Client: The target is aspartate racemase from a Thermotogota bacterium, and the site is a mostly helical surface with adjoining loops.

Target sequence: MKILGVIGGMGPLATCEFYRRLIEKTPAQRDQDHIHVIIDSYPQIPDRTAHLLGKGEDPLPYLIESARRLRDAGAEVLCMPCNTAHAFFEDLAPSVDIPILNMIELTMEHVAQFSRSAVILATDGTIASGVYQKAAKKQGLLLHELHPKLQKKLMEVIYTIKSGELTRGKDEIRNIIELHKDETLIAACTEISIVTQGMKGIVDAMDILVEHVISTCLS

Starting nanobody: QVQLQESGGGLVQAGGSLRLSCAASGRIDSNYAMGWFRQAPGKEREFVAAVLVSSGSTYNADSVKGRFTISRDNAKNTVSLQMNSLKPEDTAVYYCAARNLAHYRSGDDNYWGQGTQVTVSS

The predicted pose of the binder on its target:
């Protein structure tokens, strides 16, 4: 069993949801069957999209600090339940001598096993960062984005969910999902993941990360 | 390769307005943000406004929020900055940028215009 470190706090709710799903999916009959997890909930890490746009402080030093704090505390494998943070993955991963799981590459590897194409449901910042497009290209997967009008609508849905209007957000996301019912959809945003949990035809990046953490840490 | 051609700078009195325009040649895909940065003498270049190509979402620096409006014409591959209620502290060289956010650290596929002077007299 390996000790998991979570570079978290991006946002704190996403980190909480990741840990809740990790507990739920771990085959355990007693507390000692669960993975030893160290969570660094570090919401002071600067906004990833803002920095990419040229506004705001560089999040990379904070990500490195968190990774090293977790390693020094005894973590043997790290993960980041934040899509946009993976824009910094190539600079972050070599900063520590333990592996960091790449949620995005793992998600695209999974989709590529059963589909040749998918539609991504993600924030503008995640799309613009290219993290999913790069990973899809490595897999030979055709990754489609929503039509611009629908992508704008999706951003409104995400803000609705962030504001706490989960029922309205869930209703609005259903319209987008219905328009793509014959396609494989990737839920690549925490807010979308929360309201789409259990829906058929959706591959959830957070769930893929949880499954790979279990496989890695309990092997 | 992307080339950027700016227009619309000039001299204006405080409280006035200017509209900057920037035409892009070449392919701009969904990984790009198009927008404006500015540099006053003796200061570092700072972010002003951007639009994400993927959805058209816009972002403004706090110092210009409510006064500047960025827009993009997808068909003409043009980005514009409407600057209202101009202040002397808005005086700077304004640079159009088309930046590939997937290459944020390397600077590859980041393109800049030549700059256009905006001077706001008191």
């Amino acid at each position: 069993m390996k000790i998991l470190g979570v570079i978290g706090g991006m946002g704190p709710l996403a980190t909480c949801e990741f840990y809740r799903r990790l507990i739920e999916k771990t085959p355990a009959q007693r507390d000692q069957d669960h993975i030893h997890v160290i969570i660094d909930s570090y919401p002071q890490i600067p906004d990833r999209t803002a920095h990419l746009l040229g506004k705001g402080e560089d999040p990379l030093p904070y990500l490195i600090e968190s990774a090293r704090r977790l390693r020094d505390a005894g973590a043997e494998v790290l993960c980041m339940p934040c899509n946009t943070a993976h824009a910094f993955f190539e600079d972050l991963a070599p900063s520590v001598d333990i592996p960091i799981l790449n949620m995005i590459e793992l998600t695209m590897e999974h989709v590529a096993q059963f589909s040749r194409s998918a539609v991504i449901l993600a924030t503008d910042g995640t799309i613009a960062s290219g993290v999913y497009q790069k990973a899809a290209k490595k897999q030979g997967l055709l990754l489609h984005e929503l039509h611009p009008k629908l992508q704008k609508k999706l951003m409104e849905v995400i803000y609705t969910i962030k504001s706490g209007e989960l029922t309205r957000g869930k209703d609005e996301i259903r319209n987008i999902i219905e328009l793509h019912k014959d396609e494989t959809l990737i839920a690549a945003c925490t807010e979308i993941s929360i309201v789409t949990q259990g829906m058929k035809g959706i591959v959830d990046a957070m769930d893929i990360l949880v499954e790979h953490v279990i496989s890695t840490c309990l092997s | 390769q992307v080339q950027l051609q700016e227009s619309g700078g000039g001299l204006v009195q405080a409280g006035g307005s200017l509209r900057l325009s920037c035409a892009a040649s070449g392919r701009i895909d969904s990984n790009y943000a198009m927008g404006w940065f500015r540099q006053a003498p003796g200061k570092e270049r700072e972010f002003v406004a951007a639009v994400l190509v993927s959805s058209g979402s816009t972002y403004n620096a706090d110092s210009v929020k409510g006064r500047f409006t960025i827009s993009r014409d997808n068909a003409k591959n043009t980005v514009s900055l409407q600057m209202n209620s101009l202040k002397p502290e808005d005086t700077a060289v304004y640079y159009c940028a088309a930046r590939n956010l997937a290459h944020y650290r390397s600077g590859d596929d980041n393109y800049w215009g030549q700059g256009t002077q905006v001077t706001v007299s008191s």

How do they meet?

Consultant: Binder CDR1 and CDR2 reach target Asp124, Ala128 and Glu145, while CDR3 and the framework cover the stretch around target Leu52 and Leu53. Numbering is sequential along each chain, not by an antibody scheme. However plausible, these structures and binding effects are computed, not measured.

Client: Call the best design so far the reference. What do A50S and L101F do in the first round?

Consultant: The predicted effect is strongly negative. Binder Ala50 only grazes target Leu53, but binder Leu101 nestles against target Leu52, Leu53 and Ala128. The variant has no reliable placement. A phenyl ring may crowd that hydrophobic patch, though the serine could share the blame.

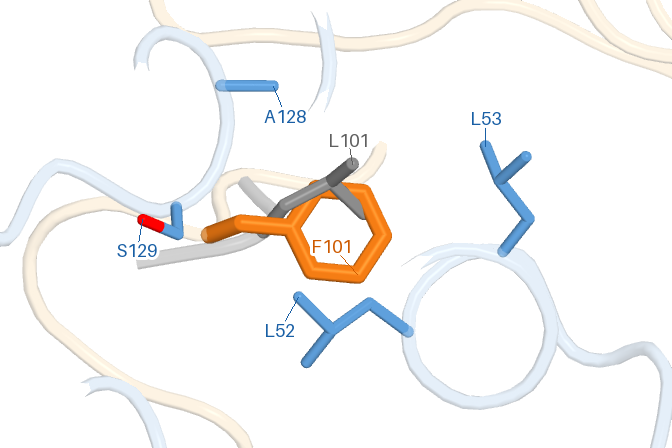
L101F overlaid on the earlier pose, with the old side chain gray, the new one orange, and target Leu52, Leu53 and Ala128 blue. These views use one predicted model apiece and draw its polar contacts as dashes; the description keeps to bonds found in a majority of the models.

Client: What about R105D?

Consultant: It ranks far lower. In CDR3, Arg105 forms salt bridges with target Asp58 and Asp91. The new pose is uncertain, but aspartate would presumably replace that attraction with repulsion.

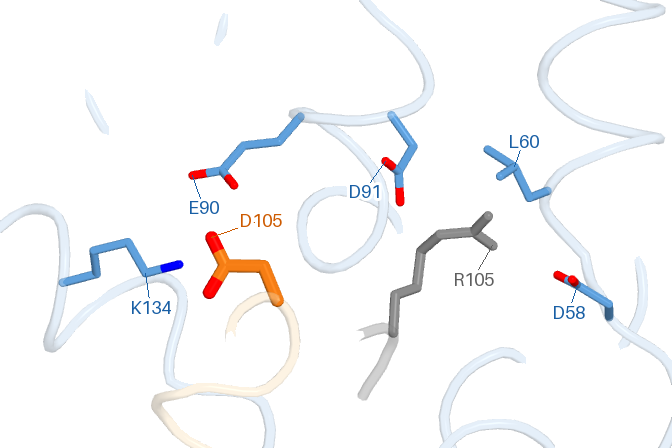
R105D overlaid on the earlier pose, near target Asp58 and Asp91.

Client: And L101A?

Consultant: This is predicted to bind much worse. No dependable pose emerges, probably because alanine is too short to fill the space between target Leu52, Leu53 and Ala128.

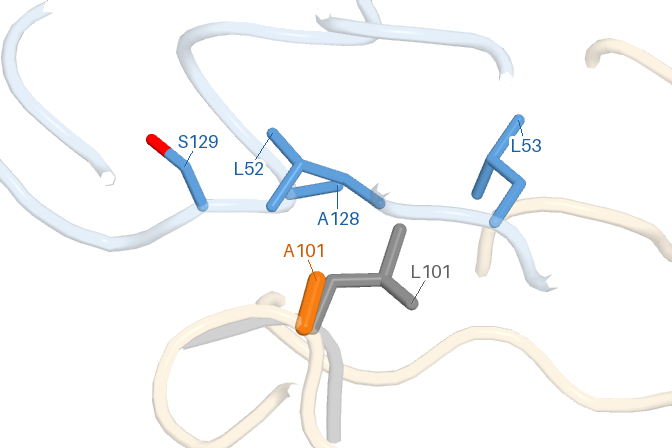
L101A beside target Leu52, Leu53 and Ala128.

Client: How does S54H fare?

Consultant: It ranks lower, so the starting design remains the reference. Ser54 in CDR2 brushes target Asp124, Ile127, Pro148 and Gln151. Histidine may be too bulky there, although its placement is unresolved.

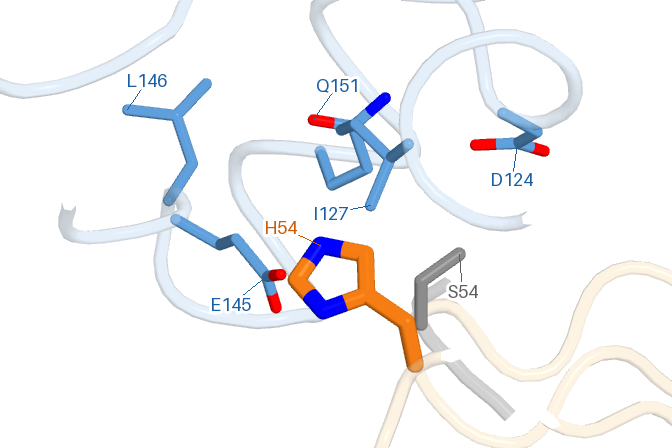
S54H near target Asp124, Ile127 and Gln151.

Client: What happens with N31T and L52F?

Consultant: The pair is predicted to bind far better and becomes the reference. In CDR1, Asn31 hydrogen-bonds to the backbone of target Ile127 and Ala128, whereas Thr31 rests against Ala128. In CDR2, binder Leu52 contacts just target Asp124, while Phe52 also reaches Thr49, Leu53, Gly125 and Ala128. Binder Ser54 gains a hydrogen bond to target Asp124 too. The broad ring plausibly fills a gap between these parts of the site, but neither edit can be credited separately.

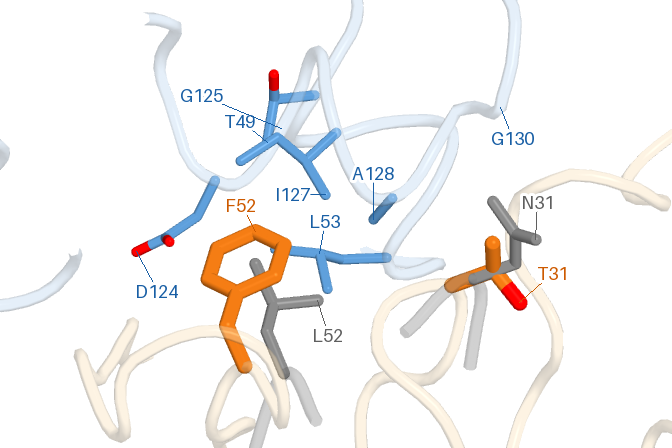
L52F and N31T with target Thr49, Leu53, Asp124, Gly125 and Ala128.

Client: And S30G with Y104W?

Consultant: Together they rank far lower. In the reference, binder Ser30 hydrogen-bonds to target Glu145, and Tyr104 in CDR3 to target Asp91 and the Ala87 backbone. Glycine and tryptophan lose those bonds, though the new ring still lies against target Leu52 and Phe88. Binder Arg105 also loses packing with target Asp91. Removing either hydroxyl could contribute.

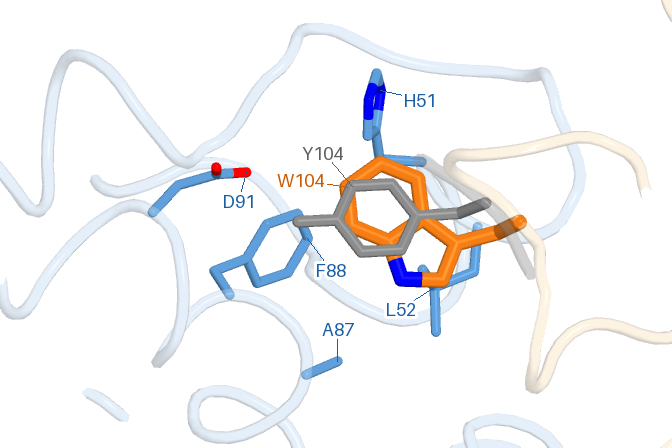
Y104W among target Leu52, Ala87, Phe88 and Asp91.

Client: What of S30D with A102L?

Consultant: Their predicted effect is strongly negative. Aspartate would put a negative charge where binder Ser30 bonds to acidic target Glu145. Ala102 in CDR3 shares a backbone hydrogen bond with target Ala128, a close approach that leucine might obstruct. Without a trustworthy pose, both explanations are inferences.

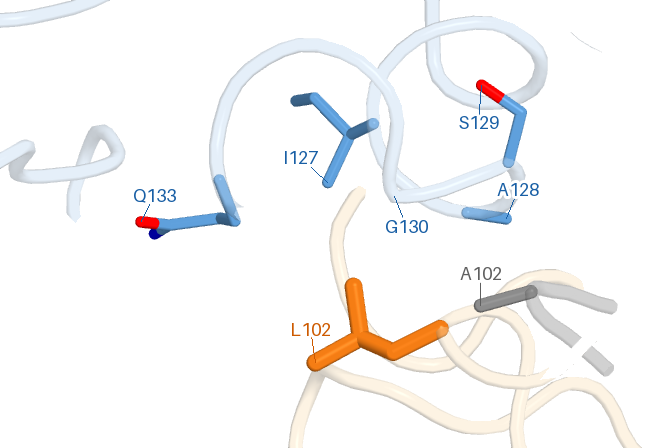
A102L overlaid on the earlier pose, near target Ala128, Ser129 and Gly130.

Client: How about S54P and S55K?

Consultant: That variant ranks much lower. Both binder serines hydrogen-bond to target Asp124, and Ser55 also sits against target Gln151 and Lys152. The variant cannot be placed reliably, but proline has no hydrogen-bond donor, and lysine would bring positive charge near Lys152.

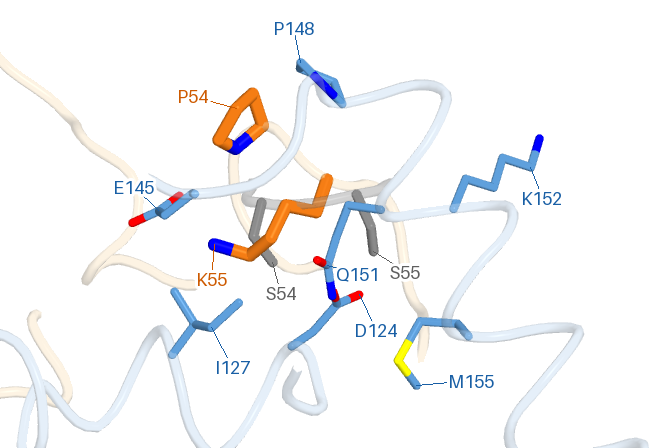
S54P and S55K with target Asp124, Gln151 and Lys152.

Client: And S54Y with R105F?

Consultant: Predicted binding is far worse. The edits remove the binder serine that bonds to target Asp124 and the arginine that pairs with target Asp91. No clear pose results, and large aromatic rings seem poor substitutes for these polar partners.

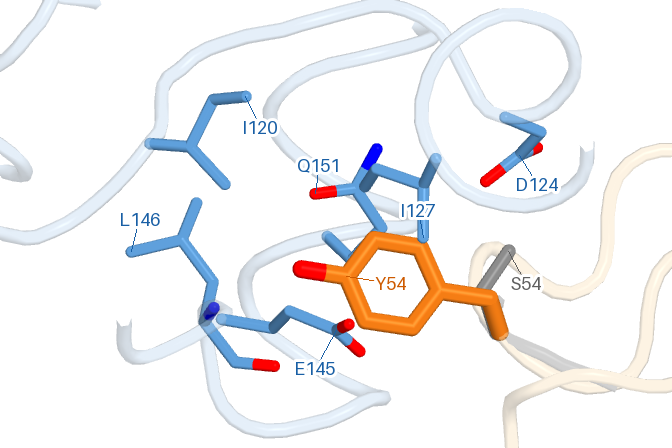
S54Y overlaid on the earlier pose, near target Asp124, Ile127 and Gln151.

Client: What does G56D do?

Consultant: Its predicted effect is about neutral, and it is not carried forward. Neither glycine nor aspartate at this CDR2 position keeps a lasting contact with the target.

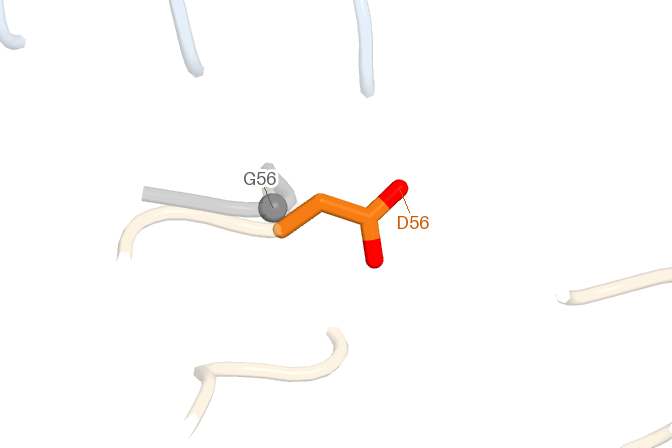
G56D, with no target residue close enough to draw.

Client: And F52Y?

Consultant: It ranks lower, so binder Phe52 stays. Tyrosine keeps the same packing partners and adds a hydrogen bond to the target Thr49 backbone, while binder Tyr104 gains contact with target His51. These contacts don't explain the drop. Perhaps taking the hydroxyl out of water costs more than its bond repays.

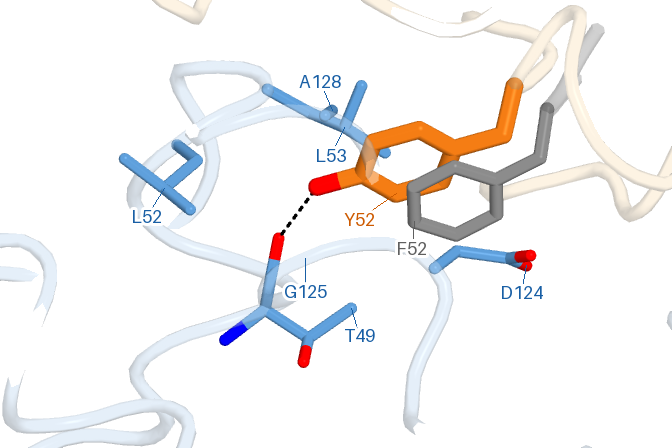
F52Y among target Thr49, Leu53, Asp124, Gly125 and Ala128.

Client: What comes of Y59N?

Consultant: The predicted effect is positive, and the edit joins the reference. Tyr59 in CDR2 leans on target Leu53. Asparagine preserves that contact and adds a hydrogen bond to target Lys55, while binder Tyr104 gains packing with target His51. The compact amide may suit the edge of this target loop better than a ring.

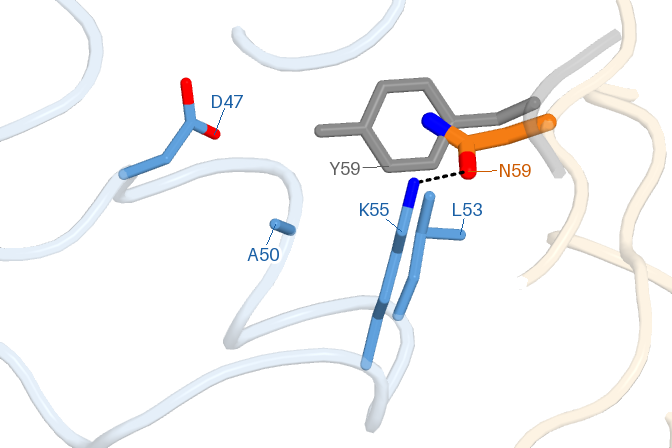
Y59N beside target Leu53 and Lys55.

Client: How does L101S compare?

Consultant: It ranks far lower. Binder Leu101 touches target Leu52 and Ala128 in the reference, and serine leaves the pose unsettled. As with alanine, lost hydrophobic bulk is the likely cause.

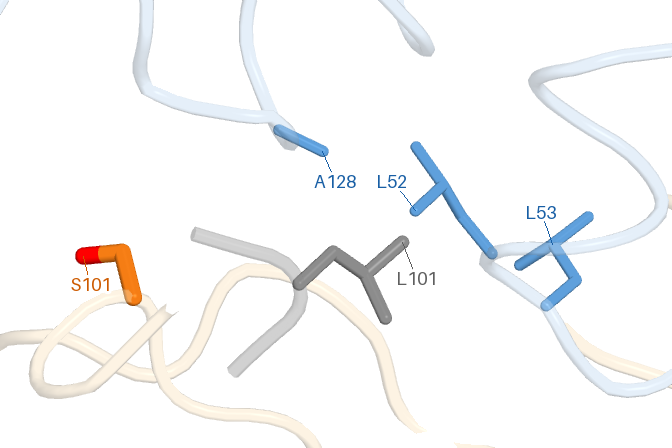
L101S overlaid on the earlier pose, near target Leu52, Leu53 and Ala128.

Client: And the round with Y104V and S106R?

Consultant: This pair ranks higher and becomes the reference. Binder Val104 keeps the tyrosine's contact with target Leu52 but gives up those with His51 and Phe88. Meanwhile, binder Arg105 gains a hydrogen bond to target His51 and a salt bridge to Asp58, and binder Leu101 regains target Leu53. The smaller valine may let its CDR3 neighbours settle in. Binder position 106 makes no persistent contact before or after, though its new charge could help near this acidic patch.

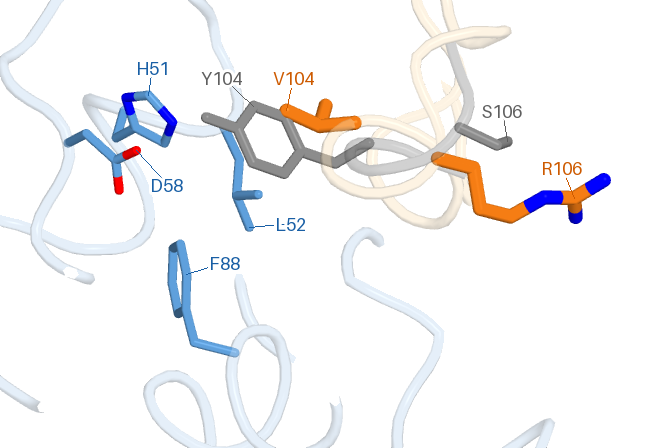
Y104V and S106R with target His51, Leu52, Asp58 and Phe88.

Client: What about L101I with A102P?

Consultant: They are predicted to bind much worse. Isoleucine branches nearer the backbone and may fit poorly against target Leu52, Leu53 and Ala128. Proline restricts the loop and lacks an amide hydrogen, which could disrupt the backbone bond between binder Ala102 and target Ala128. The pose is too uncertain to tell.

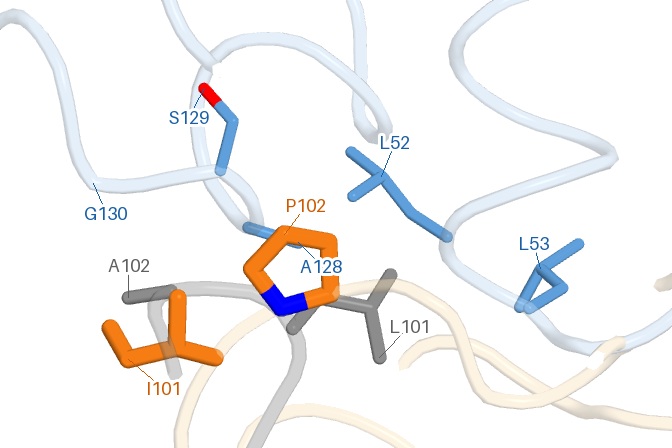
L101I and A102P overlaid on the earlier pose, near target Leu52, Leu53 and Ala128.

Client: And S30R with F52V?

Consultant: The predicted effect is sharply negative. Arginine might seem to suit target Glu145, but it is far longer than the binder serine bonded there. Valine probably cannot span the surface that binder Phe52 covers, from target Thr49 across to Ala128. No convincing pose emerges, and either edit could be responsible.

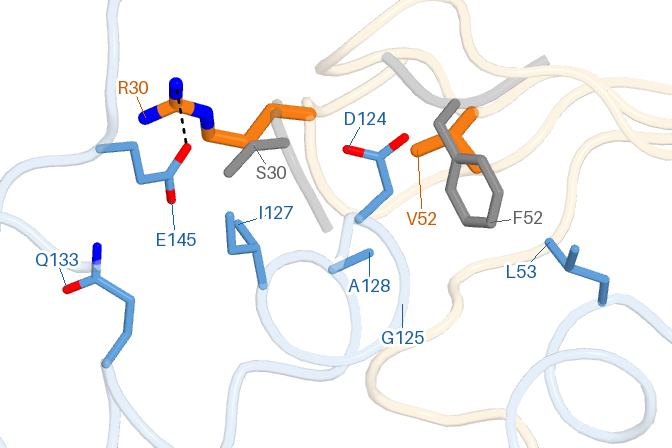
F52V and S30R with target Leu53, Asp124, Ala128 and Glu145.

Client: What do S54I and R105D give?

Consultant: They rank far lower. The pose shifts, and binder Ile54 lies against target Pro27, Ile214 and Leu218, with the serine's bond to Asp124 gone. Binder Asp105 keeps none of arginine's contacts with target His51, Asp58, Phe88 and Asp91, and binder Leu101 and Val104 leave target Leu52. Binder Lys65 moves away from the like charge of target Lys55, apparently little compensation for losing these anchors.

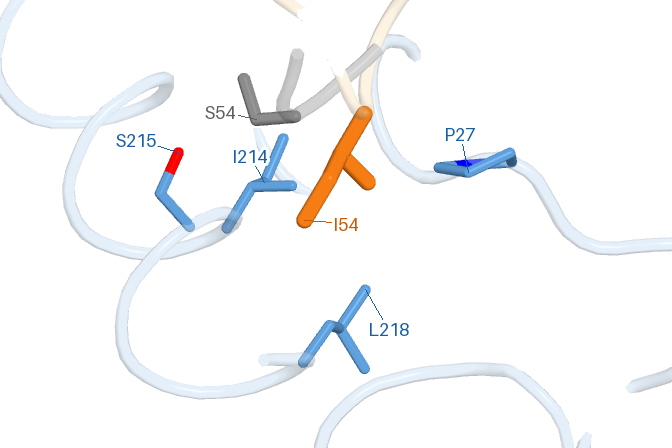
S54I with the old binder overlaid on the new pose, near target Pro27, Ile214 and Leu218.

Client: Which design is best overall?

Consultant: The one carrying N31T, L52F, Y59N, Y104V and S106R. It is predicted to bind far better than the start, with a confidently modelled interface.

Final sequence: QVQLQESGGGLVQAGGSLRLSCAASGRIDSTYAMGWFRQAPGKEREFVAAVFVSSGSTNNADSVKGRFTISRDNAKNTVSLQMNSLKPEDTAVYYCAARNLAHVRRGDDNYWGQGTQVTVSS

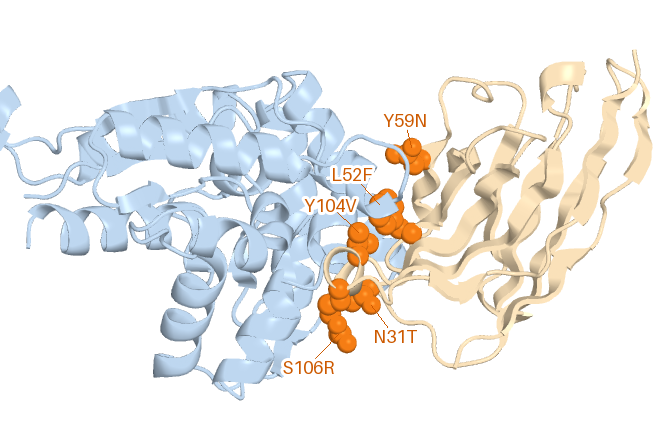
The final complex, with the target pale blue, the binder pale orange and the changed side chains as orange spheres.

Client: So what does this target want from a binder?

Consultant: The predictions favor a closely fitted hydrophobic centre, with binder Phe52 and Leu101 against target Leu53 and Ala128. Around it, they favor small hydrogen-bond donors facing acids: binder Ser30 for target Glu145, and binder Ser54, Ser55 and Ser57 for target Asp124. Binder Arg105 supplies positive charge for target Asp58 and Asp91, binder Asn59 an amide for target Lys55, and binder Ala102 a backbone bond to target Ala128. The binder's Thr31, Val104 and Arg106 are supported only in paired edits.

On the binder, the predictions argue against shrinking Leu101, adding a hydroxyl to Phe52, enlarging Ser54 or making position 105 acidic. More tentatively, since those edits come in pairs, they also discourage reshaping Leu101 or replacing Ser30, Ser55 or Ala102.